# Substitutions in a Minibinder Directed at a SUKH-4 Family Immunity Protein

The target was a SUKH-4 family immunity protein from *Micromonospora*.

Target sequence: MSLGQVAQRLASERLAGTPPLILAQLRASSLPVPVDGMFITNEELLLDFRNANGADYRLLGLSDSIGGSPYLLSAVGSVVLHDAEDNHLRFVNSSLDAFLFFVKRWDSFVSLDAVDEDAGMRLGRKLKKELRKLDGSAFVDEDSWWACIFEEVEYGILGPA

Starting binder sequence: MSERFRELIDALIAFLSRLLNGLRRFRRHYKSMSEEEFEDFIEFLRNIKRFRDFLKRNRDRLF

The two are predicted to dock like this:
């Protein structure tokens, strides 16, 4: 993909993937950014791009402040995660709106106070069921991002303090 | 002096959080474990989380 081809594609995708539109979606979601340990972004990150598997993606943000994997927005509006260990794209969500909703619900879940371990695992399973109804694609492949996250929640190794 | 100690505790919390999050990237490696090895590994990770959560809850009171 030439630089001219990249610029032309970005112009045609302004509605779905431009920084002002993404920022507006973040504000409309009322998502506190950063959500440490899950999603970190800012205006500078949103200006960046990645080429993976022959396709261009807009950088949405990182999964962690240090050593985090990039969340990428495709031309069709789906969200993937770039797994640096094997240079693989891991499916996340079918849309940016679904992704932001998942991250917001995640933030609320991990922010719960005074939740014992068993209750955290049960509430996590309940949350997974709700999120699957919103974007079932996120849980089809056991190696999809949210599928791995909720597997760890169900094992009790991730969740509210 | 207590500020330096809190900075150390915050760094430990961050390290433990990254240890827990980083294991996700190597998921296919730990899936090759026997059932018993996997159960021991998960219990080890649960104890790491319990320790990190203890530090977070008691950061201002104990440290």
């Amino acid at each position: 993909m030439s630089l001219g081809q990249v610029a032309q594609r970005l112009a045609s995708e302004r509605l779905a993937g431009t920084p002002p539109l993404i920022l507006a979606q973040l504000r409309a979601s009322s998502l506190p950014v950063p959500v440490d340990g899950m999603f970190i972004t800012n205006e500078e990150l949103l200006l960046d791009f990645r080429n993976a598997n022959g396709a261009d993606y807009r950088l949405l943000g990182l999964s962690d402040s240090i050593g985090g994997s990039p969340y990428l927005l495709s031309a069709v509006g789906s969200v993937v995660l770039h797994d640096a260990e094997d240079n693989h794209l891991r499916f996340v969500n079918s849309s940016l709106d679904a992704f932001l909703f998942f991250v917001k619900r995640w933030d609320s879940f991990v922010s719960l106070d005074a939740v014992d371990e068993d209750a955290g695992m049960r509430l996590g399973r309940k949350l997974k069921k709700e999120l699957r109804k919103l974007d079932g694609s996120a849980f089809v492949d056991e190696d999809s991002w949210w599928a791995c996250i909720f597997e760890e929640v169900e094992y009790g190794i991730l969740g509210p303090a | 002096m207590s500020e330096r100690f809190r900075e150390l505790i915050d760094a430990l919390i961050a390290f433990l959080s990254r240890l827990l999050n980083g294991l996700r990237r190597f998921r296919r490696h730990y899936k090759s474990m026997s059932e018993e090895e996997f159960e021991d590994f998960i219990e080890f990770l649960r104890n790491i989380k319990r320790f990190r959560d203890f530090l977070k809850r008691n950061r201002d009171r104990l440290f």

All structures and binding outcomes described here came from computation, and none was measured experimentally.

## The binder's loop and flanking helices

Design 1 introduced K31G, which was computed to be neutral, so the starting binder remained the best design so far. Neither lysine nor glycine at this loop position held a steady contact with the target, which probably explains the tolerance.

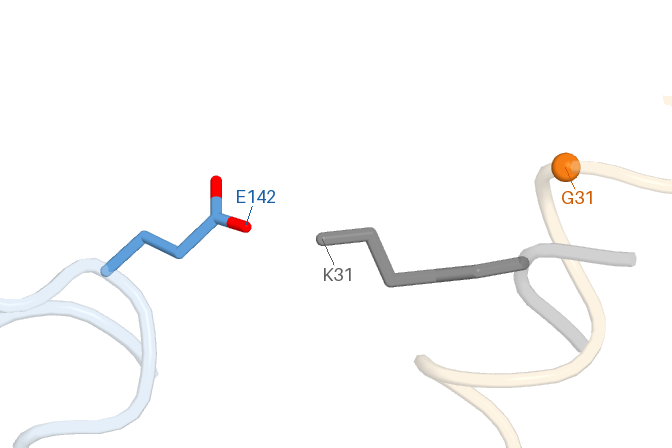
K31G near target E142, with the old side chain in gray, the new one in orange and target residues in blue. Only one of the repeated predictions is pictured each time, with dashes for its possible hydrogen bonds; a bond that most other predictions lack is treated as absent in the text.

Design 2 combined R18Y, R25K, R27N and R57E and was computed to be unfavorable. In helix 1, the binder's R27 had formed salt bridges with target D143 and E151, whereas uncharged N27 only rested against target C148. Binder Y18 still met target I66, K25 exchanged a hydrogen bond to the target's G67 backbone for one to S69, and E57 lost the bond to the target's A161 backbone. The missing charge pairs were a plausible cost, though no substitution was isolated.

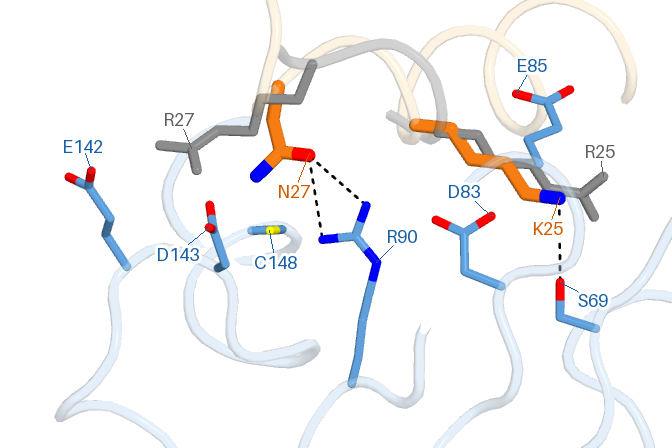
R27N and R25K with target S69, E142, D143 and C148.

The pairing of K31R and L45M in design 3 was also computed to be unfavorable. Binder R31 found no steady partner, and M45 in helix 2 lay against target I157 as leucine had. However, the binder shifted, and its K49 lost contact with target G159 and P160.

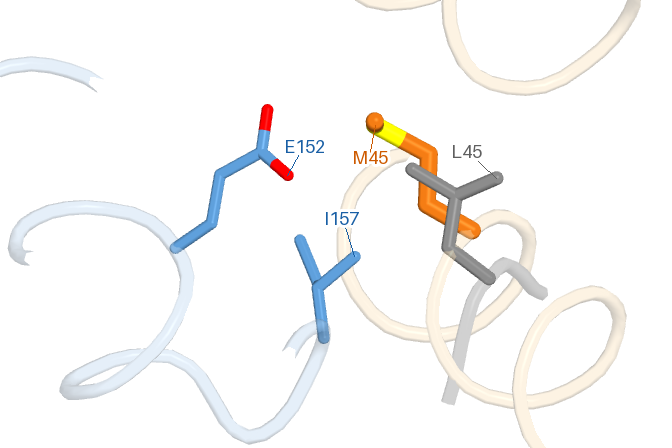
L45M with target E152 and I157.

For design 4, L20K, R27F, Y30K and K31L together were computed to be neutral and were not kept. Binder F27 gave up arginine's salt bridges and lay against target E151, E152 and Y155 in a shifted pose, while L31 stayed unengaged. Binder K20 and K30 paired with target E152 and E151, respectively, so positive charge from new positions may have offset the loss.

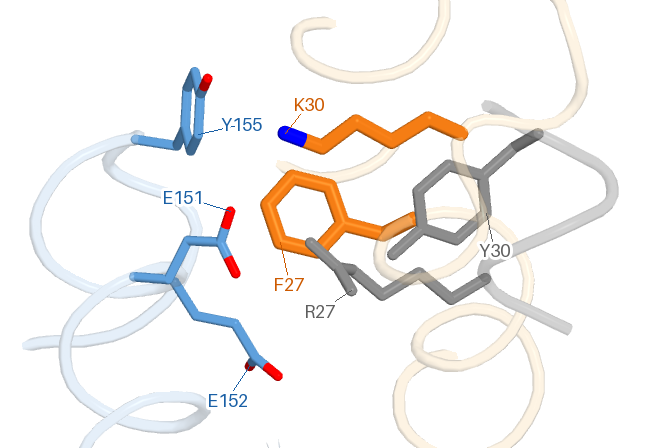
R27F and Y30K with target E151, E152 and Y155, the old binder overlaid on the new pose.

L20M alone, in design 5, was computed to make no real difference and was set aside. Methionine in helix 1 reached target I157, which leucine had only grazed, but the added nonpolar contact brought no evident benefit.

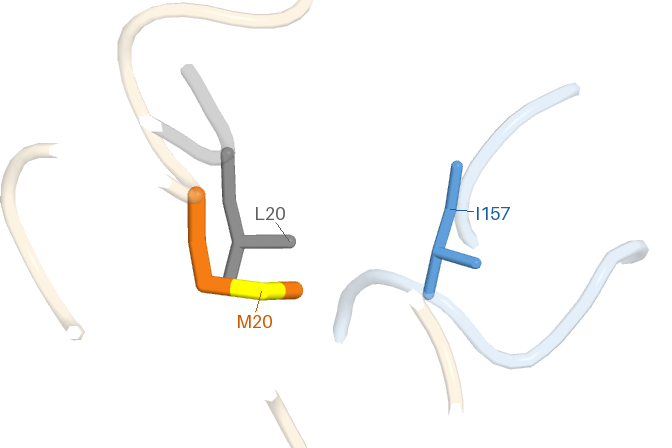
L20M beside target I157.

## Polar contacts along both helices

Design 6 carried R57K, which was computed to be favorable, making it the best design so far. Lysine at this helix 2 position lost arginine's hydrogen bond to the backbone of target A161. Meanwhile, binder N21 and H29 gained hydrogen bonds to target D64 and D83, and binder R28 formed a salt bridge with target E152. The benefit therefore seemed indirect, perhaps arising from a better seating of helix 1.

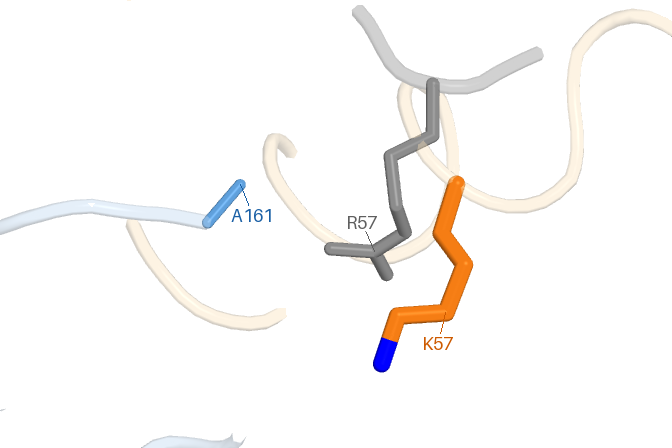
R57K near target A161.

In design 7, R27K was computed to be unfavorable. Binder R27 had bridged target E151 and E152, whereas lysine engaged target E142, D143, C148 and E151. The links from binder R28 to target E152 and from H29 to target D83 also disappeared, suggesting that conserving the charge did not conserve the surrounding network.

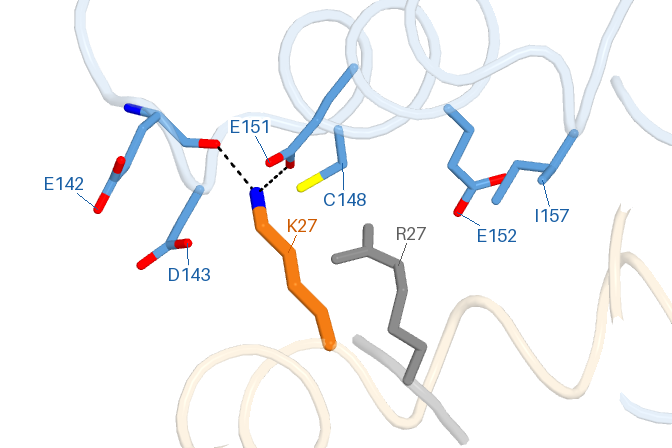
R27K among target E142, D143, E151 and E152.

The computed effect of N21M in design 8 was unfavorable. Methionine still touched target D64 but could not replace asparagine's hydrogen bond, and the same links from binder R28 and H29 vanished. A polar side chain appeared better suited to this carboxylate.

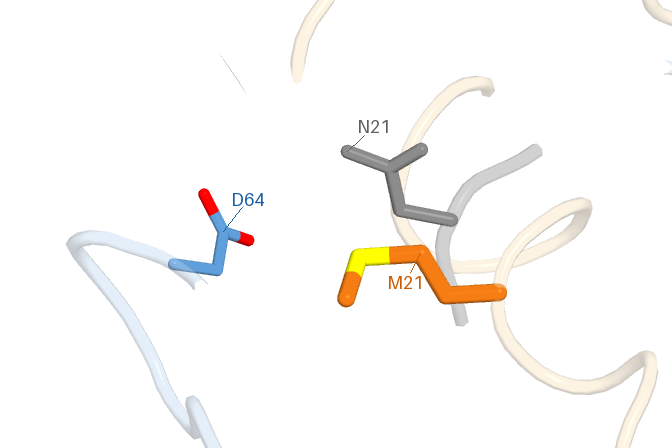
N21M beside target D64.

Design 9, with R24K and R52H, was computed to be unfavorable. The binder's R24 had both paired with target E152 and lain against L158, but lysine retained only a simple contact with E152. Binder H52 lost arginine's salt bridge to target D36, and the pose shifted. Either loss could have contributed.

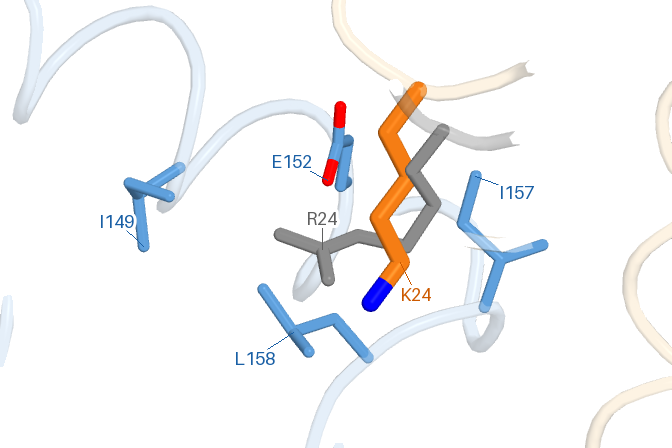
R24K with target E152, I157 and L158.

## Helix 2 and the loop

Together, I42L and R50K were computed to be unfavorable in design 10. Binder L42 still met target Y155 and I157, and K50 kept the salt bridge to target E117. Yet the binder moved, and its R27 and R28 lost their salt bridges to target E152. Small changes of shape on helix 2 may thus have disturbed helix 1.

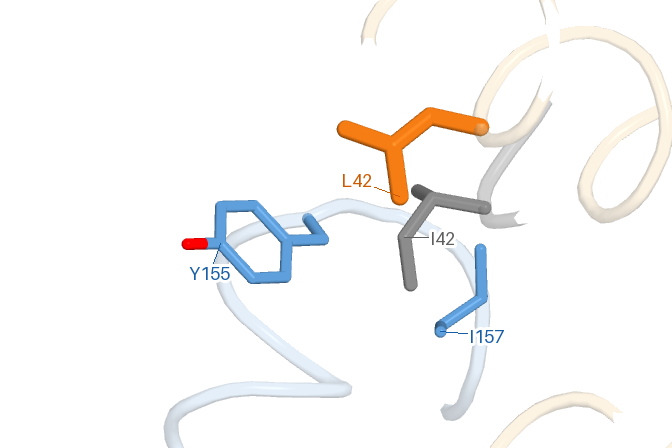
I42L against target Y155 and I157.

Design 11 brought together R18N, R46K, R52L and K56M and was computed to be strongly unfavorable. No reliable binding arrangement emerged, so new contacts could not be assessed. Previously, binder R46 had paired with target E117 and hydrogen-bonded to the Y155 backbone. Binder R18, R52 and K56 had met target I66, D36 and, faintly, A161, respectively. The outcome could not be assigned to any one substitution.

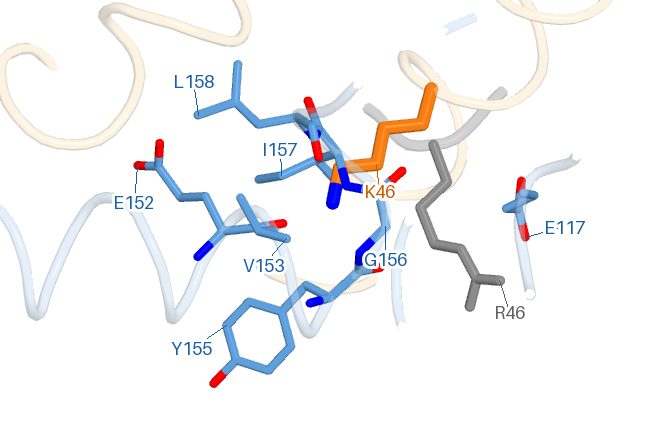
R46K overlaid on the earlier pose, with target E117, Y155 and I157.

Tested alone in design 12, K31R was computed to be unfavorable. Lysine had only brushed target D143, while arginine formed a salt bridge with target E142. However, binder R24, R28 and H29 lost their respective links to target L158, E152 and D83. The new bridge may have drawn the binder away from more useful contacts.

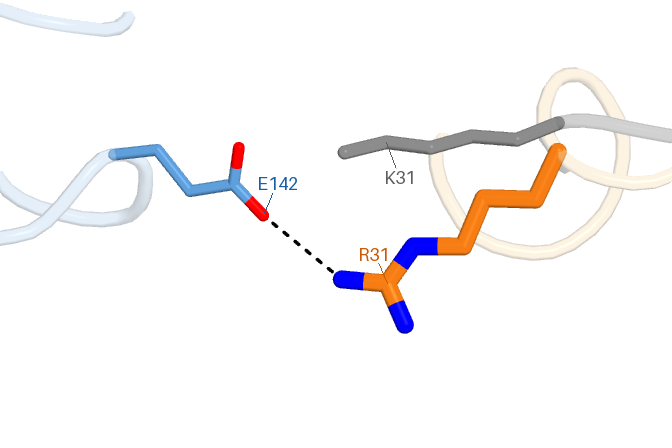
R31 from the K31R substitution with target E142, the old binder overlaid on the new pose.

## The helices at the target's acidic and nonpolar surfaces

Design 13 combined R4F and R18M in helix 1, was computed to be favorable and became the best design so far. Binder position 4 had no steady target contact before or after, and M18 touched target I66 more lightly than arginine had. Binder R25 and H29 gained hydrogen bonds to the target's G67 backbone and D86, respectively. Contacts at the substituted positions did not explain the gain.

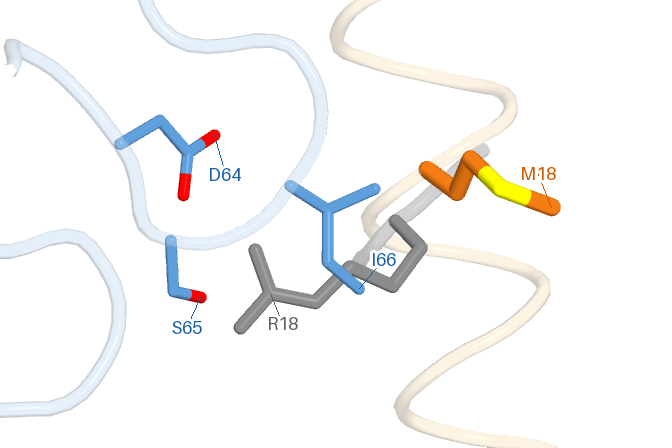
R18M near target D64, S65 and I66.

In design 14, R50M with K57E was computed to be strongly unfavorable. Methionine abolished binder position 50's salt bridge to target E117. Glutamate lost a hydrogen bond that binder K57 had by then formed with the target's A161 backbone, and binder K49 released target G159 and P160. Removing positive charge and adding negative charge probably suited this acidic target poorly.

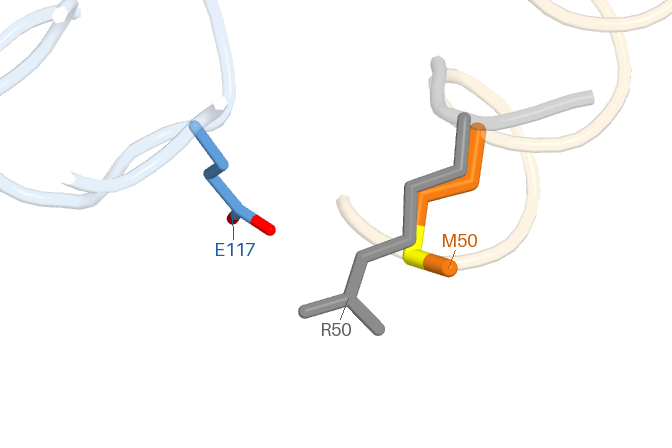
R50M beside target E117.

R27K and L45I together were computed to be neutral in design 15 and were not adopted. Binder K27 kept the salt bridge to target E151 but merely lay against E152 and I157. Binder I45 preserved leucine's contact with target I157, which binder R24 now also reached. The added packing may have balanced the lost charge pair.

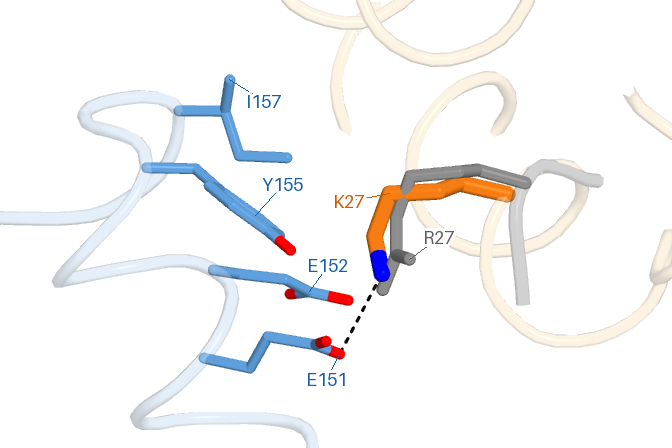
R27K with target E151, E152, Y155 and I157.

The single substitution R46P, in design 16, was computed to be strongly unfavorable. Binder R46 had paired with target E117, and without it no dependable pose was found. Proline removes the charge and lacks the backbone NH needed within a helix, so it may also have distorted helix 2.

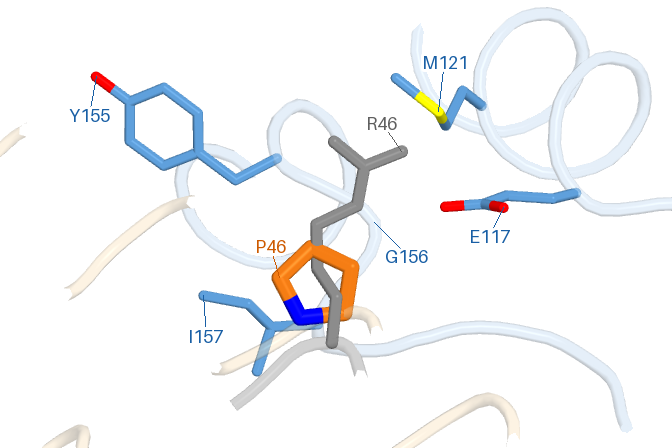
R46P with target E117, Y155 and I157.

Design 17 combined G22E, R27K, H29K and L45I, which were computed to be favorable and gave a new best design so far. Binder K27 bridged both target E151 and E152, while K29 replaced histidine's hydrogen bond to target D86 with a salt bridge to E85. Binder I45 stayed against target I157, and R24 traded its salt bridge with target E152 for packing and a backbone hydrogen bond at I157. Binder E22 made no steady contact, though glutamate generally supports a helix better than glycine. Since R27K with L45I had been neutral, the gain probably required G22E, H29K or both.

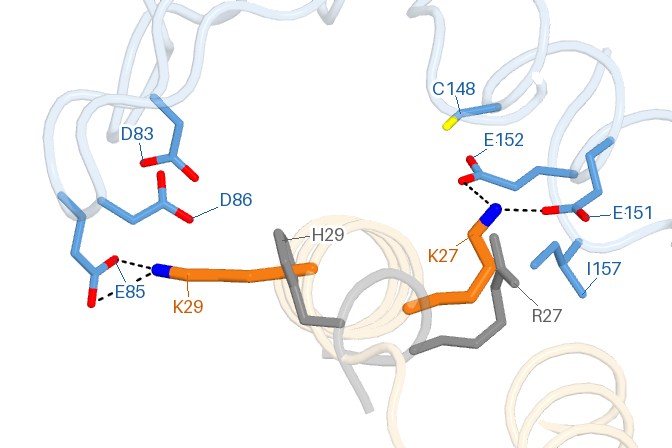
R27K and H29K with target E85, D86, E151 and E152.

For design 18, the computed effect of R24G with R46Y was strongly unfavorable, and no credible pose remained. Glycine removed the binder side chain that had spanned target E152, I157 and L158. Tyrosine replaced the arginine that had touched target E117 and bonded to the Y155 backbone. Each helix may have lost an anchor, although the effects were not separated.

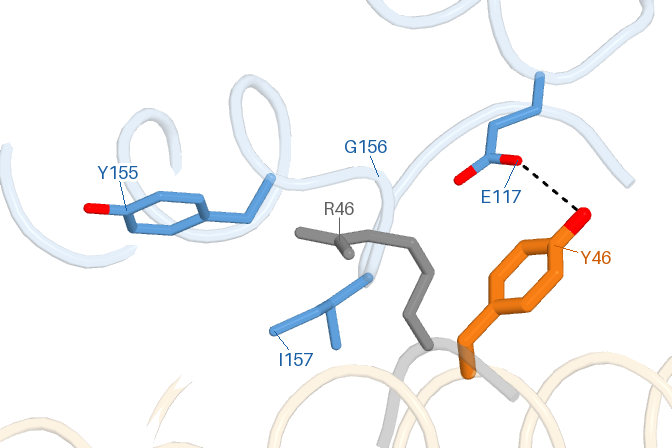
R46Y with target E117, Y155, G156 and I157.

## The interface as a whole

Design 17 was the best overall, with predicted binding far more favorable than at the start and a confidently modelled interface. It carried R4F, R18M, G22E, R27K, H29K, L45I and R57K.

Final binder sequence: MSEFFRELIDALIAFLSMLLNELRRFKRKYKSMSEEEFEDFIEFIRNIKRFRDFLKKNRDRLF

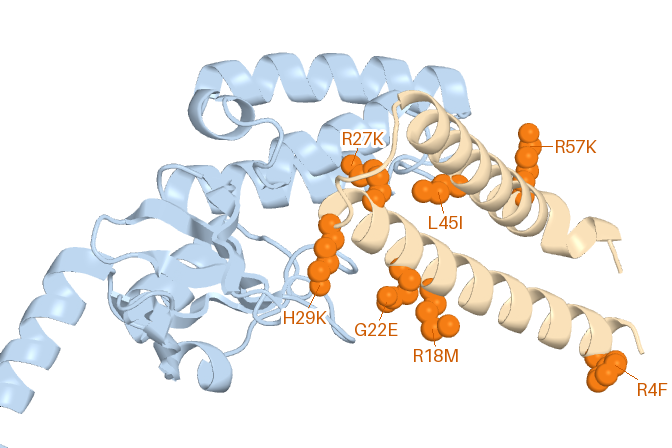
The final complex, with the target in pale blue, the binder in pale orange and side chains that differ from the start as orange spheres.

The predictions favored positive side chains facing the target's acidic residues: binder K27 and R28 at target E151 and E152, K29 at E85, and R50 at E117. They also favored nonpolar binder F38, I42 and I45 over target Y155 and I157, with K49 alongside target I157 and L158. Binder R24 and R46 appeared to need arginine, which can both pack and donate hydrogen bonds to the target backbone, although only R46P tested either position alone.

The predictions argued against proline at binder position 46, methionine at 21, arginine at 31, and the pairing of R50M with K57E. Even exchanges between arginine and lysine depended on position and context, and a new contact was no assurance of better predicted binding when neighboring contacts were lost.